A tryptophan, set among helices and surrounded by leucines and other aromatic rings, is the landmark of this site on glutathione S-transferase from Tetracentron sinense. Facing it is a minibinder of 64 residues. Every structure and binding outcome here is a prediction from modelling, and none is measured.

The target: MAEVKVPVLVHNGKPIAESLVILDYIEDTWKENPILPENPYDRAMARFWGKFAEEKCLTEVWTAFCTEGHGQEKAVESAIETLRILDKQVKGKKFFGGETIGFLDLVVGWIPHWLTALEEVGGMKILDAETLPSLHEWADNVIQILMIKERLPPMEKVINYFQVAENTCFL

The starting binder: MDDDSSDRRERRRRIFFLLFRLFMKSFFLLLLAELKSKDGDGDDDEITEELKRLARFLWSFFRR

The two are predicted to dock like this:
């Protein structure tokens, strides 16, 4: 059985595990270019939307990917509804963080690339300019950032991964 | 026998999803490390190199 490993940061000889814990440690330790708002309420809401996106949006998209036939149409609609919440949050903004990327942009950074691959392999349309106009524009803004573009895995490899996963879901 | 086949499919589906989520979490940590390094005066490359090592490890694992 393959063992699933978690990210670990070793800093000053001390291990720090779990992605969100590592993020908090980095934010607290290196205070330059903060990715979370200074205002306490805004920080709470950023964390809330990040958790919502990771736990709900990603799960709904995966469910749609793993569902076939008429059931897929309903699963796609459910996934779109969760993303519509993010669409509202970015309306009128270049990024969720405003003029520059912030915490939520990082957490949902999978949408412009991995969601596109899931749509291709699964034969579904979720991120659409007609239904999710602000999020769609946001995705275009994100993939133009050189730092992000250089770090994205090649689309061909992501598609291949999901093609193998699709076989697992249906066969 | 049908239950066994369905259970194996569900376990594989869960493994693919867990690995996908693990890769996503590693990806945003990598982006954070780059963001902290790029605009910082007198950059601390230790964070960047540690997270790059993690990203390469997870990327290699993801390809399986």
């Amino acid at each position: 059985m393959a063992e699933v490993k978690v990210p670990v940061l070793v800093h000053n000889g001390k291990p720090i595990a779990e992605s969100l814990v590592i993020l908090d440690y980095i934010e607290d330790t290196w205070k330059e270019n903060p990715i979370l708002p200074e205002n306490p309420y805004d920080r709470a809401m950023a964390r809330f939307w990040g958790k919502f996106a990771e736990e709900k949006c990603l799960t709904e998209v995966w469910t749609a990917f793993c569902t076939e036939g008429h059931g897929q149409e309903k699963a796609v609609e459910s996934a779109i509804e969760t993303l519509r919440i993010l669409d509202k949050q970015v309306k009128g903004k270049k990024f969720f963080g405003g003029e520059t990327i912030g915490f939520l942009d990082l957490v949902v950074g999978w949408i412009p690339h991995w969601l596109t691959a899931l749509e291709e392999v699964g034969g579904m349309k979720i991120l659409d300019a007609e239904t999710l106009p602000s999020l769609h524009e946001w995705a275009d803004n994100v993939i133009q950032i050189l730092m992000i573009k250089e770090r994205l895995p090649p689309m061909e490899k992501v598609i291949n991964y999901f093609q193998v996963a699709e076989n697992t879901c249906f066969l | 026998m049908d239950d066994d086949s369905s259970d194996r499919r569900e376990r594989r589906r869960r493994i693919f999803f867990l690995l996908f989520r693990l890769f996503m979490k590693s990806f945003f940590l990598l982006l954070l490390a780059e963001l902290k390094s790029k605009d910082g005066d007198g950059d601390d490359d230790e964070i960047t190199e540690e997270l790059k090592r993690l990203a390469r490890f997870l990327w290699s694992f993801f390809r399986r």

That tryptophan is the target's Trp114. The binder lays its long first helix across the site, with a second helix alongside. Each round makes substitutions in the current lead, initially the starting design, and is judged against it.

We begin with Lys25→Glu + Leu31→Ile. The binder's Lys25 touches the target's Ser19 and forms a salt bridge with Glu54, while Leu31 rests on the target's Leu106, Met147 and Ile148. Does this pair damage binding?

Result: It doesn't; predicted binding improves, and this becomes the current lead. Glu25 hydrogen-bonds to Ser19 but sits near the like-charged Glu54, and Ile31 keeps the same hydrophobic partners. The new bond or a better fit may outweigh the lost salt bridge, but neither substitution can be credited alone.

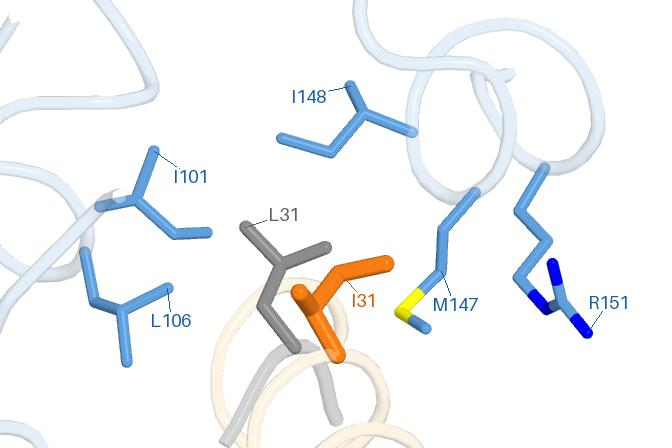
Binder Leu31→Ile beside target Leu106, Met147 and Ile148, with the old side chain gray, the new one orange and the target's residues blue. Each close-up shows one of several predicted models, with close polar atoms joined by dashes; the description keeps to bonds found in a majority of the models.

Next is Leu19→Val + Leu29→Met. The binder's Leu19 touches the target's Val4, and Leu29 lies against the target's Ile22 and Leu23. Would you keep this variant or drop it?

Result: Either way; predicted binding hardly shifts, so the lead stands. Val19 adds Tyr161, while Met29 trades Leu23 for Pro7 and Ser19. These look like even exchanges of nonpolar contact.

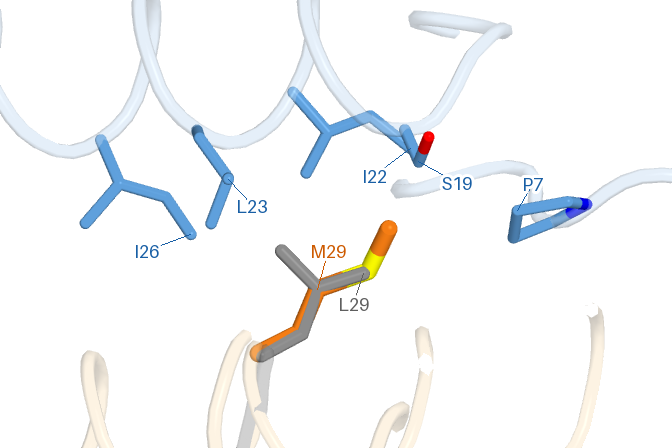
Binder Leu29→Met near target Pro7, Ser19, Ile22 and Leu23.

Consider Phe28→Tyr + Thr48→Ile. The binder's Phe28 meets the target's Leu106, Gly109 and Trp114, while Thr48, on the second helix, has no lasting contact. True or false: the pair would boost affinity?

Result: True, predicted affinity goes up, and both are carried forward. Tyr28 hydrogen-bonds to the target's Ser19 and Glu54 while nestling against Leu23, Leu106 and Val107, and Ile48 reaches Trp30. Tyrosine plausibly suits a greasy patch with a polar rim, though the gain could come from either substitution.

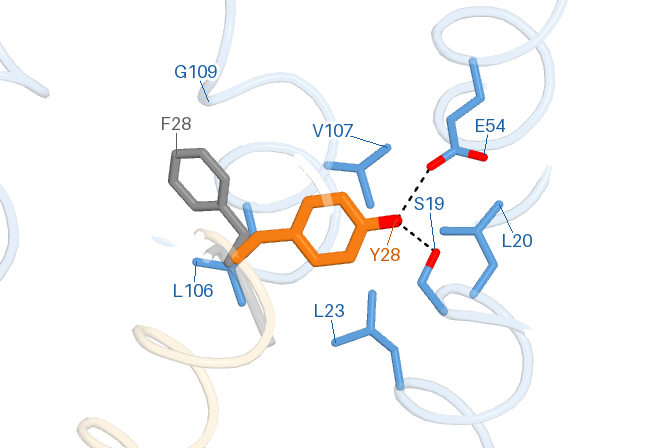
Binder Phe28→Tyr among target Ser19, Leu23, Glu54, Leu106 and Val107.

The binder's Ile31 sits against the target's Leu106, Met147, Ile148 and Arg151. What consequence does Ile31→Asp have for binding?

Result: Predicted binding becomes far weaker, and we discard the variant. No reliable bound arrangement emerges. Burying a carboxylate among nonpolar side chains probably costs more than the nearby Arg151 can repay.

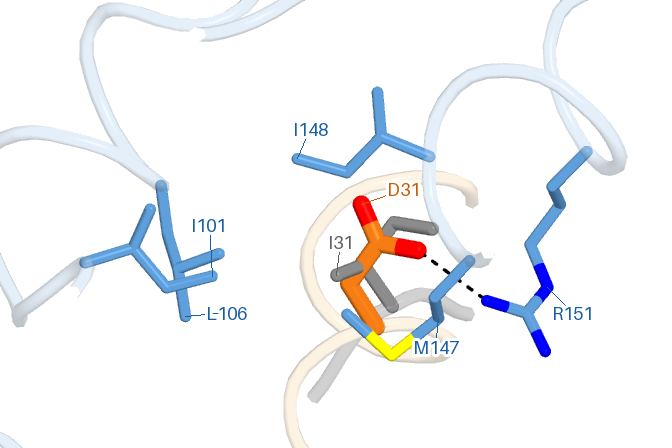
Binder Ile31→Asp with target Leu106, Met147, Ile148 and Arg151.

In the current lead, Asp44 on the second helix makes no persistent contact with the target. Can Asp44→Ile out-bind that lead?

Result: Yes, the model says it can, and it takes over. Ile44 settles on the target's Trp30. A hydrophobic side chain likely makes better use of that broad indole ring than a charged one that prefers water.

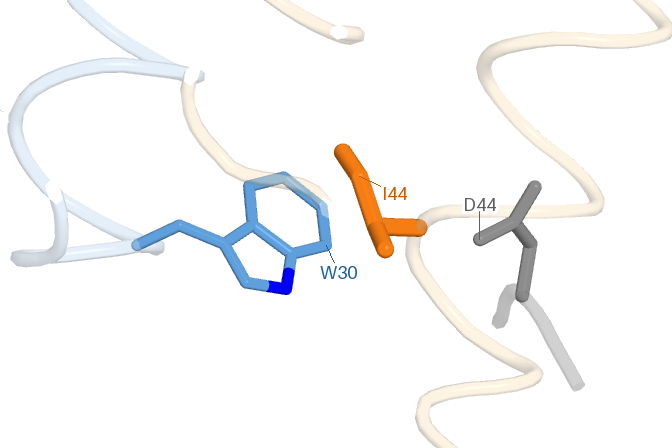
Binder Asp44→Ile beside target Trp30, with the old binder laid onto the new pose.

Now take Phe23→Arg + Lys36→Tyr. The binder's Phe23 leans on the target's Trp114 and Pro153. Lys36 touches Trp30, forms a salt bridge with Glu27 and hydrogen-bonds to the backbone of Trp30 and Glu32, all on the target. Does binding suffer?

Result: It does, severely, in the prediction, and the lead stays. The model cannot place this binder with confidence. One substitution brings charge to a nonpolar patch and the other removes a well-partnered amine, so either could be responsible.

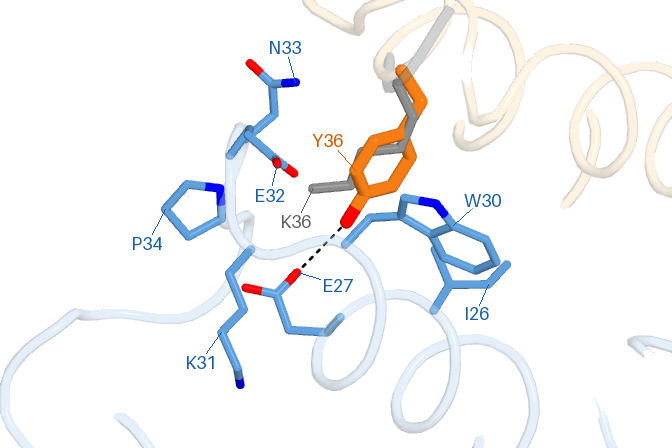
Binder Lys36→Tyr near target Glu27, Trp30 and Glu32.

The binder's Leu22 lies along the target's Lys5, Val6 and Pro7. Would you keep Leu22→Gln or drop it?

Result: Either way; computed binding is about level, and we retain leucine. Gln22 touches Lys5 and hydrogen-bonds to its backbone. An amide can satisfy a loop's backbone, perhaps making up for the lost packing.

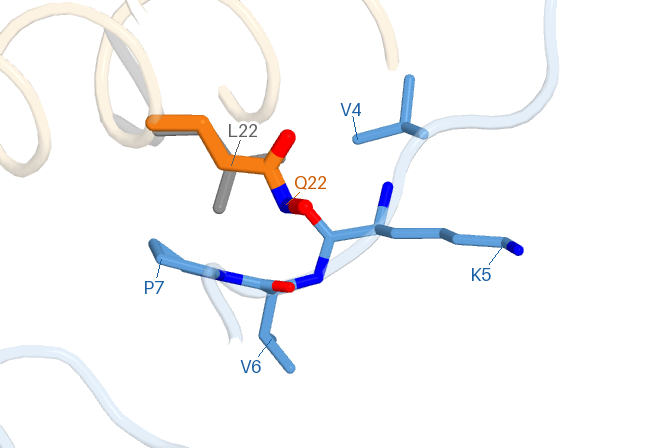
Binder Leu22→Gln along target Val4, Lys5, Val6 and Pro7.

Try Leu19→Ile + Leu54→Val. The binder's Leu19 only grazes the target's Tyr161, and Leu54 rests on Pro7. True or false: these would raise affinity?

Result: False; predicted affinity stays about level, and neither is adopted. Ile19 meets Tyr161 more fully, while the shorter Val54 leaves Pro7 and just brushes Val6. A small gain may cancel a small loss.

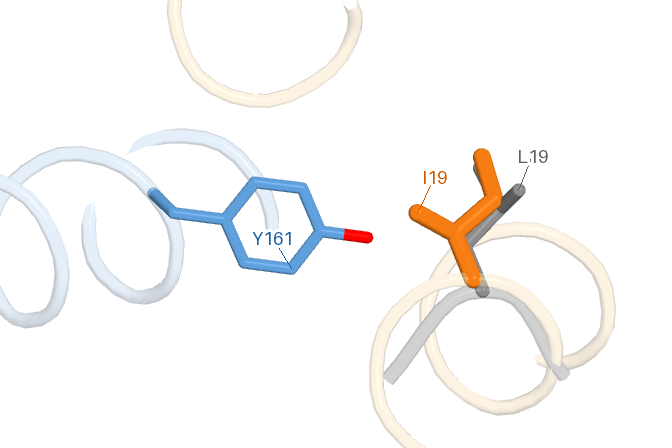
Binder Leu19→Ile beside target Tyr161.

The binder's Ile31 occupies the patch around the target's Leu106 and Met147, and Ile44 covers Trp30. What does Ile31→Pro + Ile44→Leu do to binding?

Result: Binding is predicted to become much weaker, so the pair is rejected. There is no trustworthy complex to inspect. Proline lacks the backbone hydrogen a helix needs, making it the likelier culprit, although Leu44 is not tested alone.

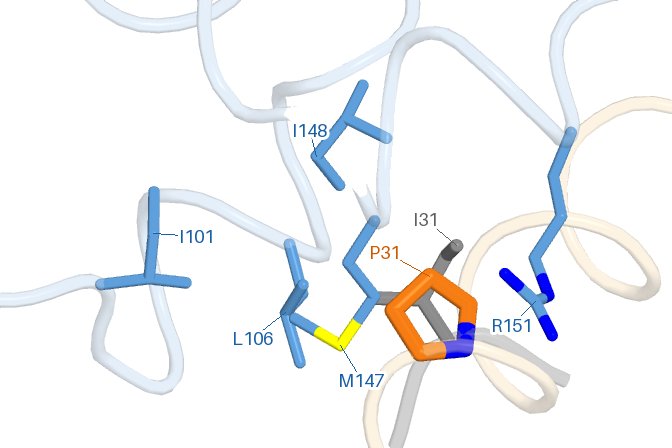
Binder Ile31→Pro with target Leu106, Met147, Ile148 and Arg151.

The binder's Phe17 lies on the target's Leu58 and Trp62, and Leu22 on Lys5, Val6 and Pro7. Can Phe17→Trp + Leu22→Ala out-bind the current lead?

Result: No, it roughly ties in the prediction, and the lead holds. Trp17 keeps the same partners, while Ala22 scarcely reaches the loop. With glutamine also tolerated, position 22 seems to contribute little.

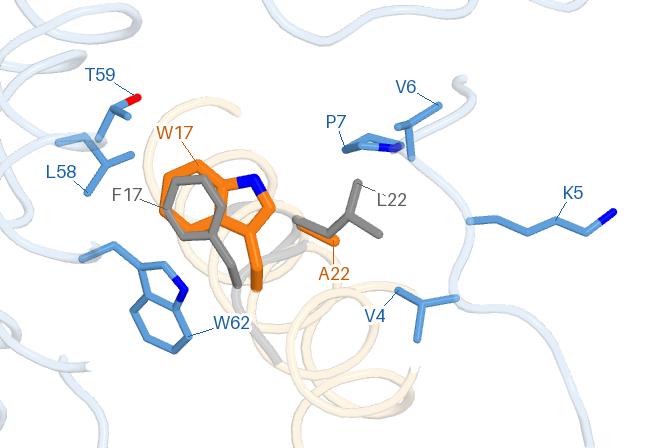
Binder Phe17→Trp and Leu22→Ala, with target Leu58, Trp62, Lys5 and Pro7.

Turn to Ile31→Tyr + Glu50→Lys. The binder's Ile31 contacts the target's Leu106, Met147, Ile148 and Arg151, while Glu50 touches Leu9 and hydrogen-bonds to the backbone of Val10. Is the pair harmful to binding?

Result: It is; predicted binding suffers, and we set it aside. Tyr31 gains Ile101 but loses Arg151, and Lys50 keeps the backbone bond but leaves Leu9. The binder's Tyr28 also loses its hydrogen bond to Ser19. The bulky ring may nudge the helix, though the charge reversal could contribute.

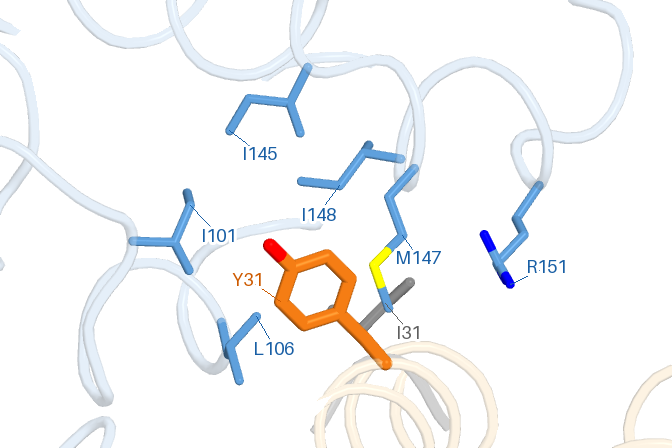
Binder Ile31→Tyr among target Ile101, Leu106, Met147, Ile148 and Arg151.

The binder's Leu35 touches the target's Ile101 and Met147, and its backbone hydrogen-bonds to Asn33. Leu51 makes only glancing contact with Leu9. Would you keep Leu35→Tyr + Leu51→Ala or drop it?

Result: Drop it; modelled binding weakens. Tyr35 holds Met147 and the backbone bond but loses Ile101, and Ala51 has no stable contact. The binder's Ile47 and Glu50 also lose packing on the target's His11 and Leu9. A poorly fitting ring or a less supported second helix could explain this.

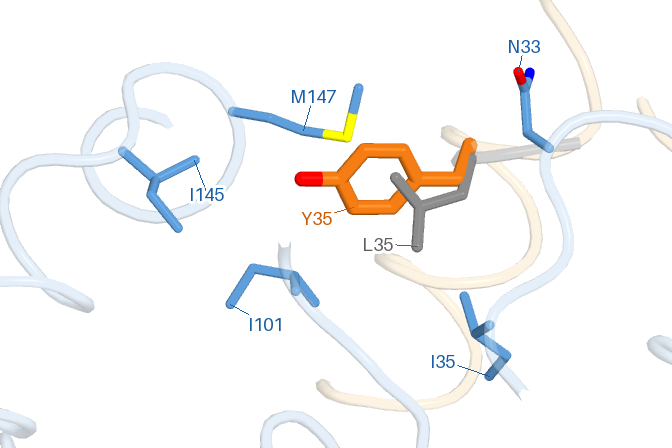
Binder Leu35→Tyr near target Asn33, Ile101 and Met147.

The binder's Arg12 touches the target's Thr168 and hydrogen-bonds to its backbone, while Ile44 sits on Trp30. True or false: Arg12→Ala + Ile44→Ala would boost affinity?

Result: False; predicted affinity goes down, and the lead remains. Ala12 hardly reaches Thr168. Ala44 still meets Trp30, but a methyl group offers less surface than isoleucine. This round alone cannot divide the blame.

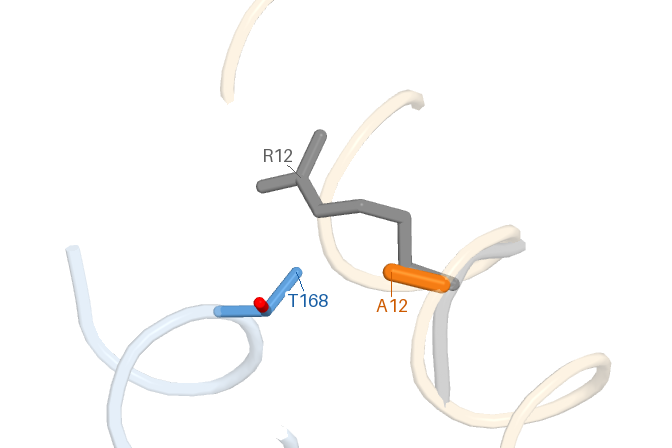
Binder Arg12→Ala beside target Thr168.

The binder's Met24 contacts the target's Leu58 and Trp110, while Glu50 touches Leu9 and bonds to the Val10 backbone. How does Met24→Ile + Glu50→Ser affect binding?

Result: Predicted binding becomes stronger, giving a new lead. Ile24 keeps both partners and adds Trp114, whereas Ser50 lets go of the target. The binder's Phe20 also gains a backbone hydrogen bond to Tyr161. A branched side chain may fit better between the tryptophans, but its effect is not separated from that of Ser50.

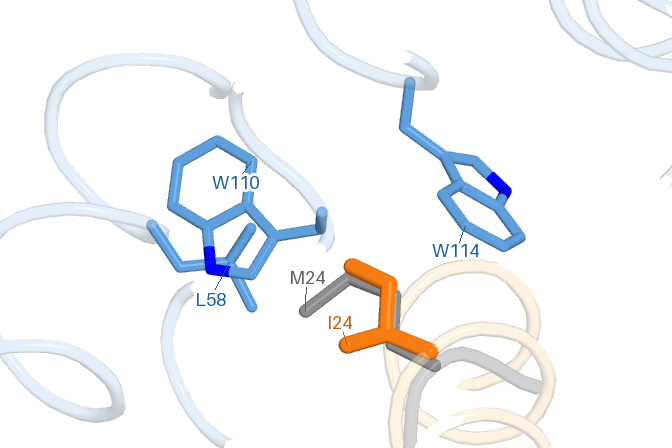
Binder Met24→Ile among target Leu58, Trp110 and Trp114.

The binder's Arg12 now simply rests on the target's Thr168, and Leu32 contacts Leu23, Ile26, Ile35 and Leu106. Can Arg12→Ala + Leu32→Ala out-bind the current lead?

Result: No, the prediction is a near tie, and neither is kept. Both alanines only skim the target. The binder's Lys36 picks up Ile26, but the contacts do not really explain why losing so much leucine packing costs so little.

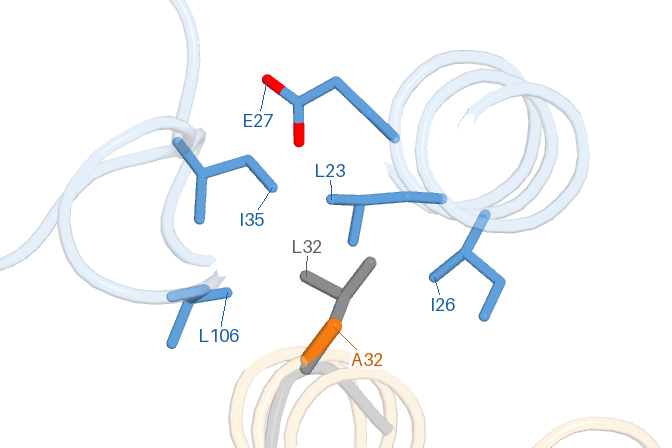
Binder Leu32→Ala near target Leu23, Ile26, Ile35 and Leu106.

Take Arg12→Ala by itself, shortening the binder side chain that lies on the target's Thr168. Does it damage binding?

Result: It doesn't; predicted binding is stable, and the lead is unchanged. Ala12 just brushes Thr168 and Cys169, so the arginine appears dispensable. That points to Ile44→Ala as the cause of the earlier loss, though the lead has changed since then.

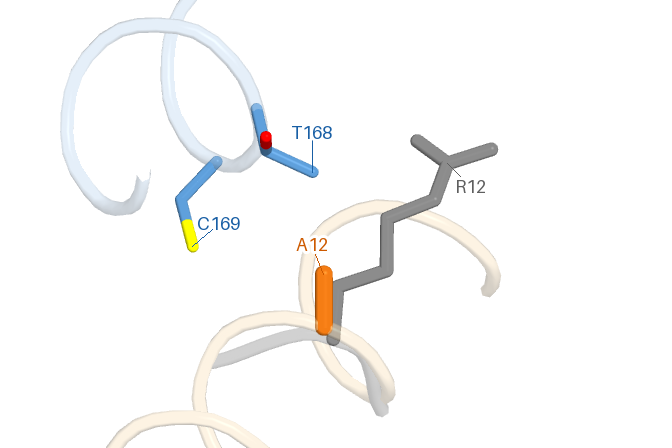
Binder Arg12→Ala beside target Thr168 and Cys169.

The binder's Leu22 touches the target's Pro7, while Arg56 has no regular partner on the target. Would you keep Leu22→Gln + Arg56→Ala or drop it?

Result: Either way; expected binding barely moves, and the lead stays. Gln22 lies along Val4, Lys5 and Val6, again bonding to the Lys5 backbone, and Ala56 remains out of contact. Both positions appear permissive.

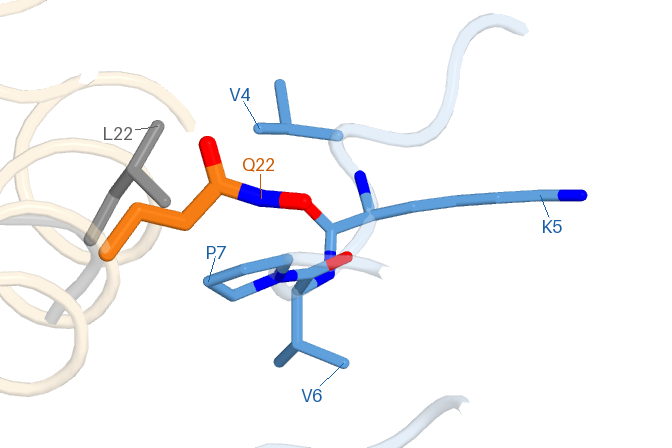
Binder Leu22→Gln along target Val4, Lys5, Val6 and Pro7.

The best design overall carries Met24→Ile + Lys25→Glu + Phe28→Tyr + Leu31→Ile + Asp44→Ile + Thr48→Ile + Glu50→Ser. It is predicted to bind far better than the start, with a confidently modelled interface.

Its sequence: MDDDSSDRRERRRRIFFLLFRLFIESFYLLILAELKSKDGDGDIDEIIESLKRLARFLWSFFRR

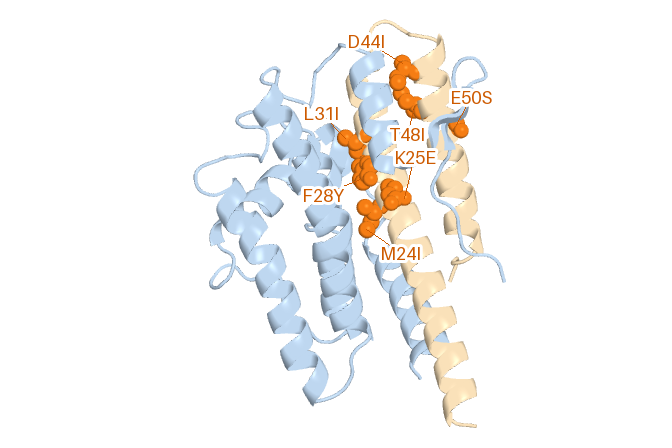
The whole final complex, with the target pale blue, the binder pale orange and the side chains that differ from the start as orange spheres.

So what does this target want? The predictions favor a hydrophobic helix face, with binder Phe16, Phe17, Phe20, Phe23, Ile24 and Phe27 covering the target's Leu58, Trp62, Trp110, Trp114 and Tyr161, although several of these are never varied. They favor an aliphatic residue such as isoleucine at binder position 31, against Leu106, Met147 and Ile148, and isoleucine at 44, against Trp30. Glu25 and Tyr28 suit the region around the target's Ser19, with the cautions that each arrives alongside another substitution and that Tyr28's hydrogen bonds are absent from the final model.

Binder positions 12, 19, 22 and 56 look forgiving. The predictions argue most clearly against aspartate at 31 and, from paired substitutions, against proline or tyrosine there and alanine at 44. They also favor leaving Phe23, Leu35 and Leu51 in place, along with Lys36 and its salt bridge to the target's Glu27.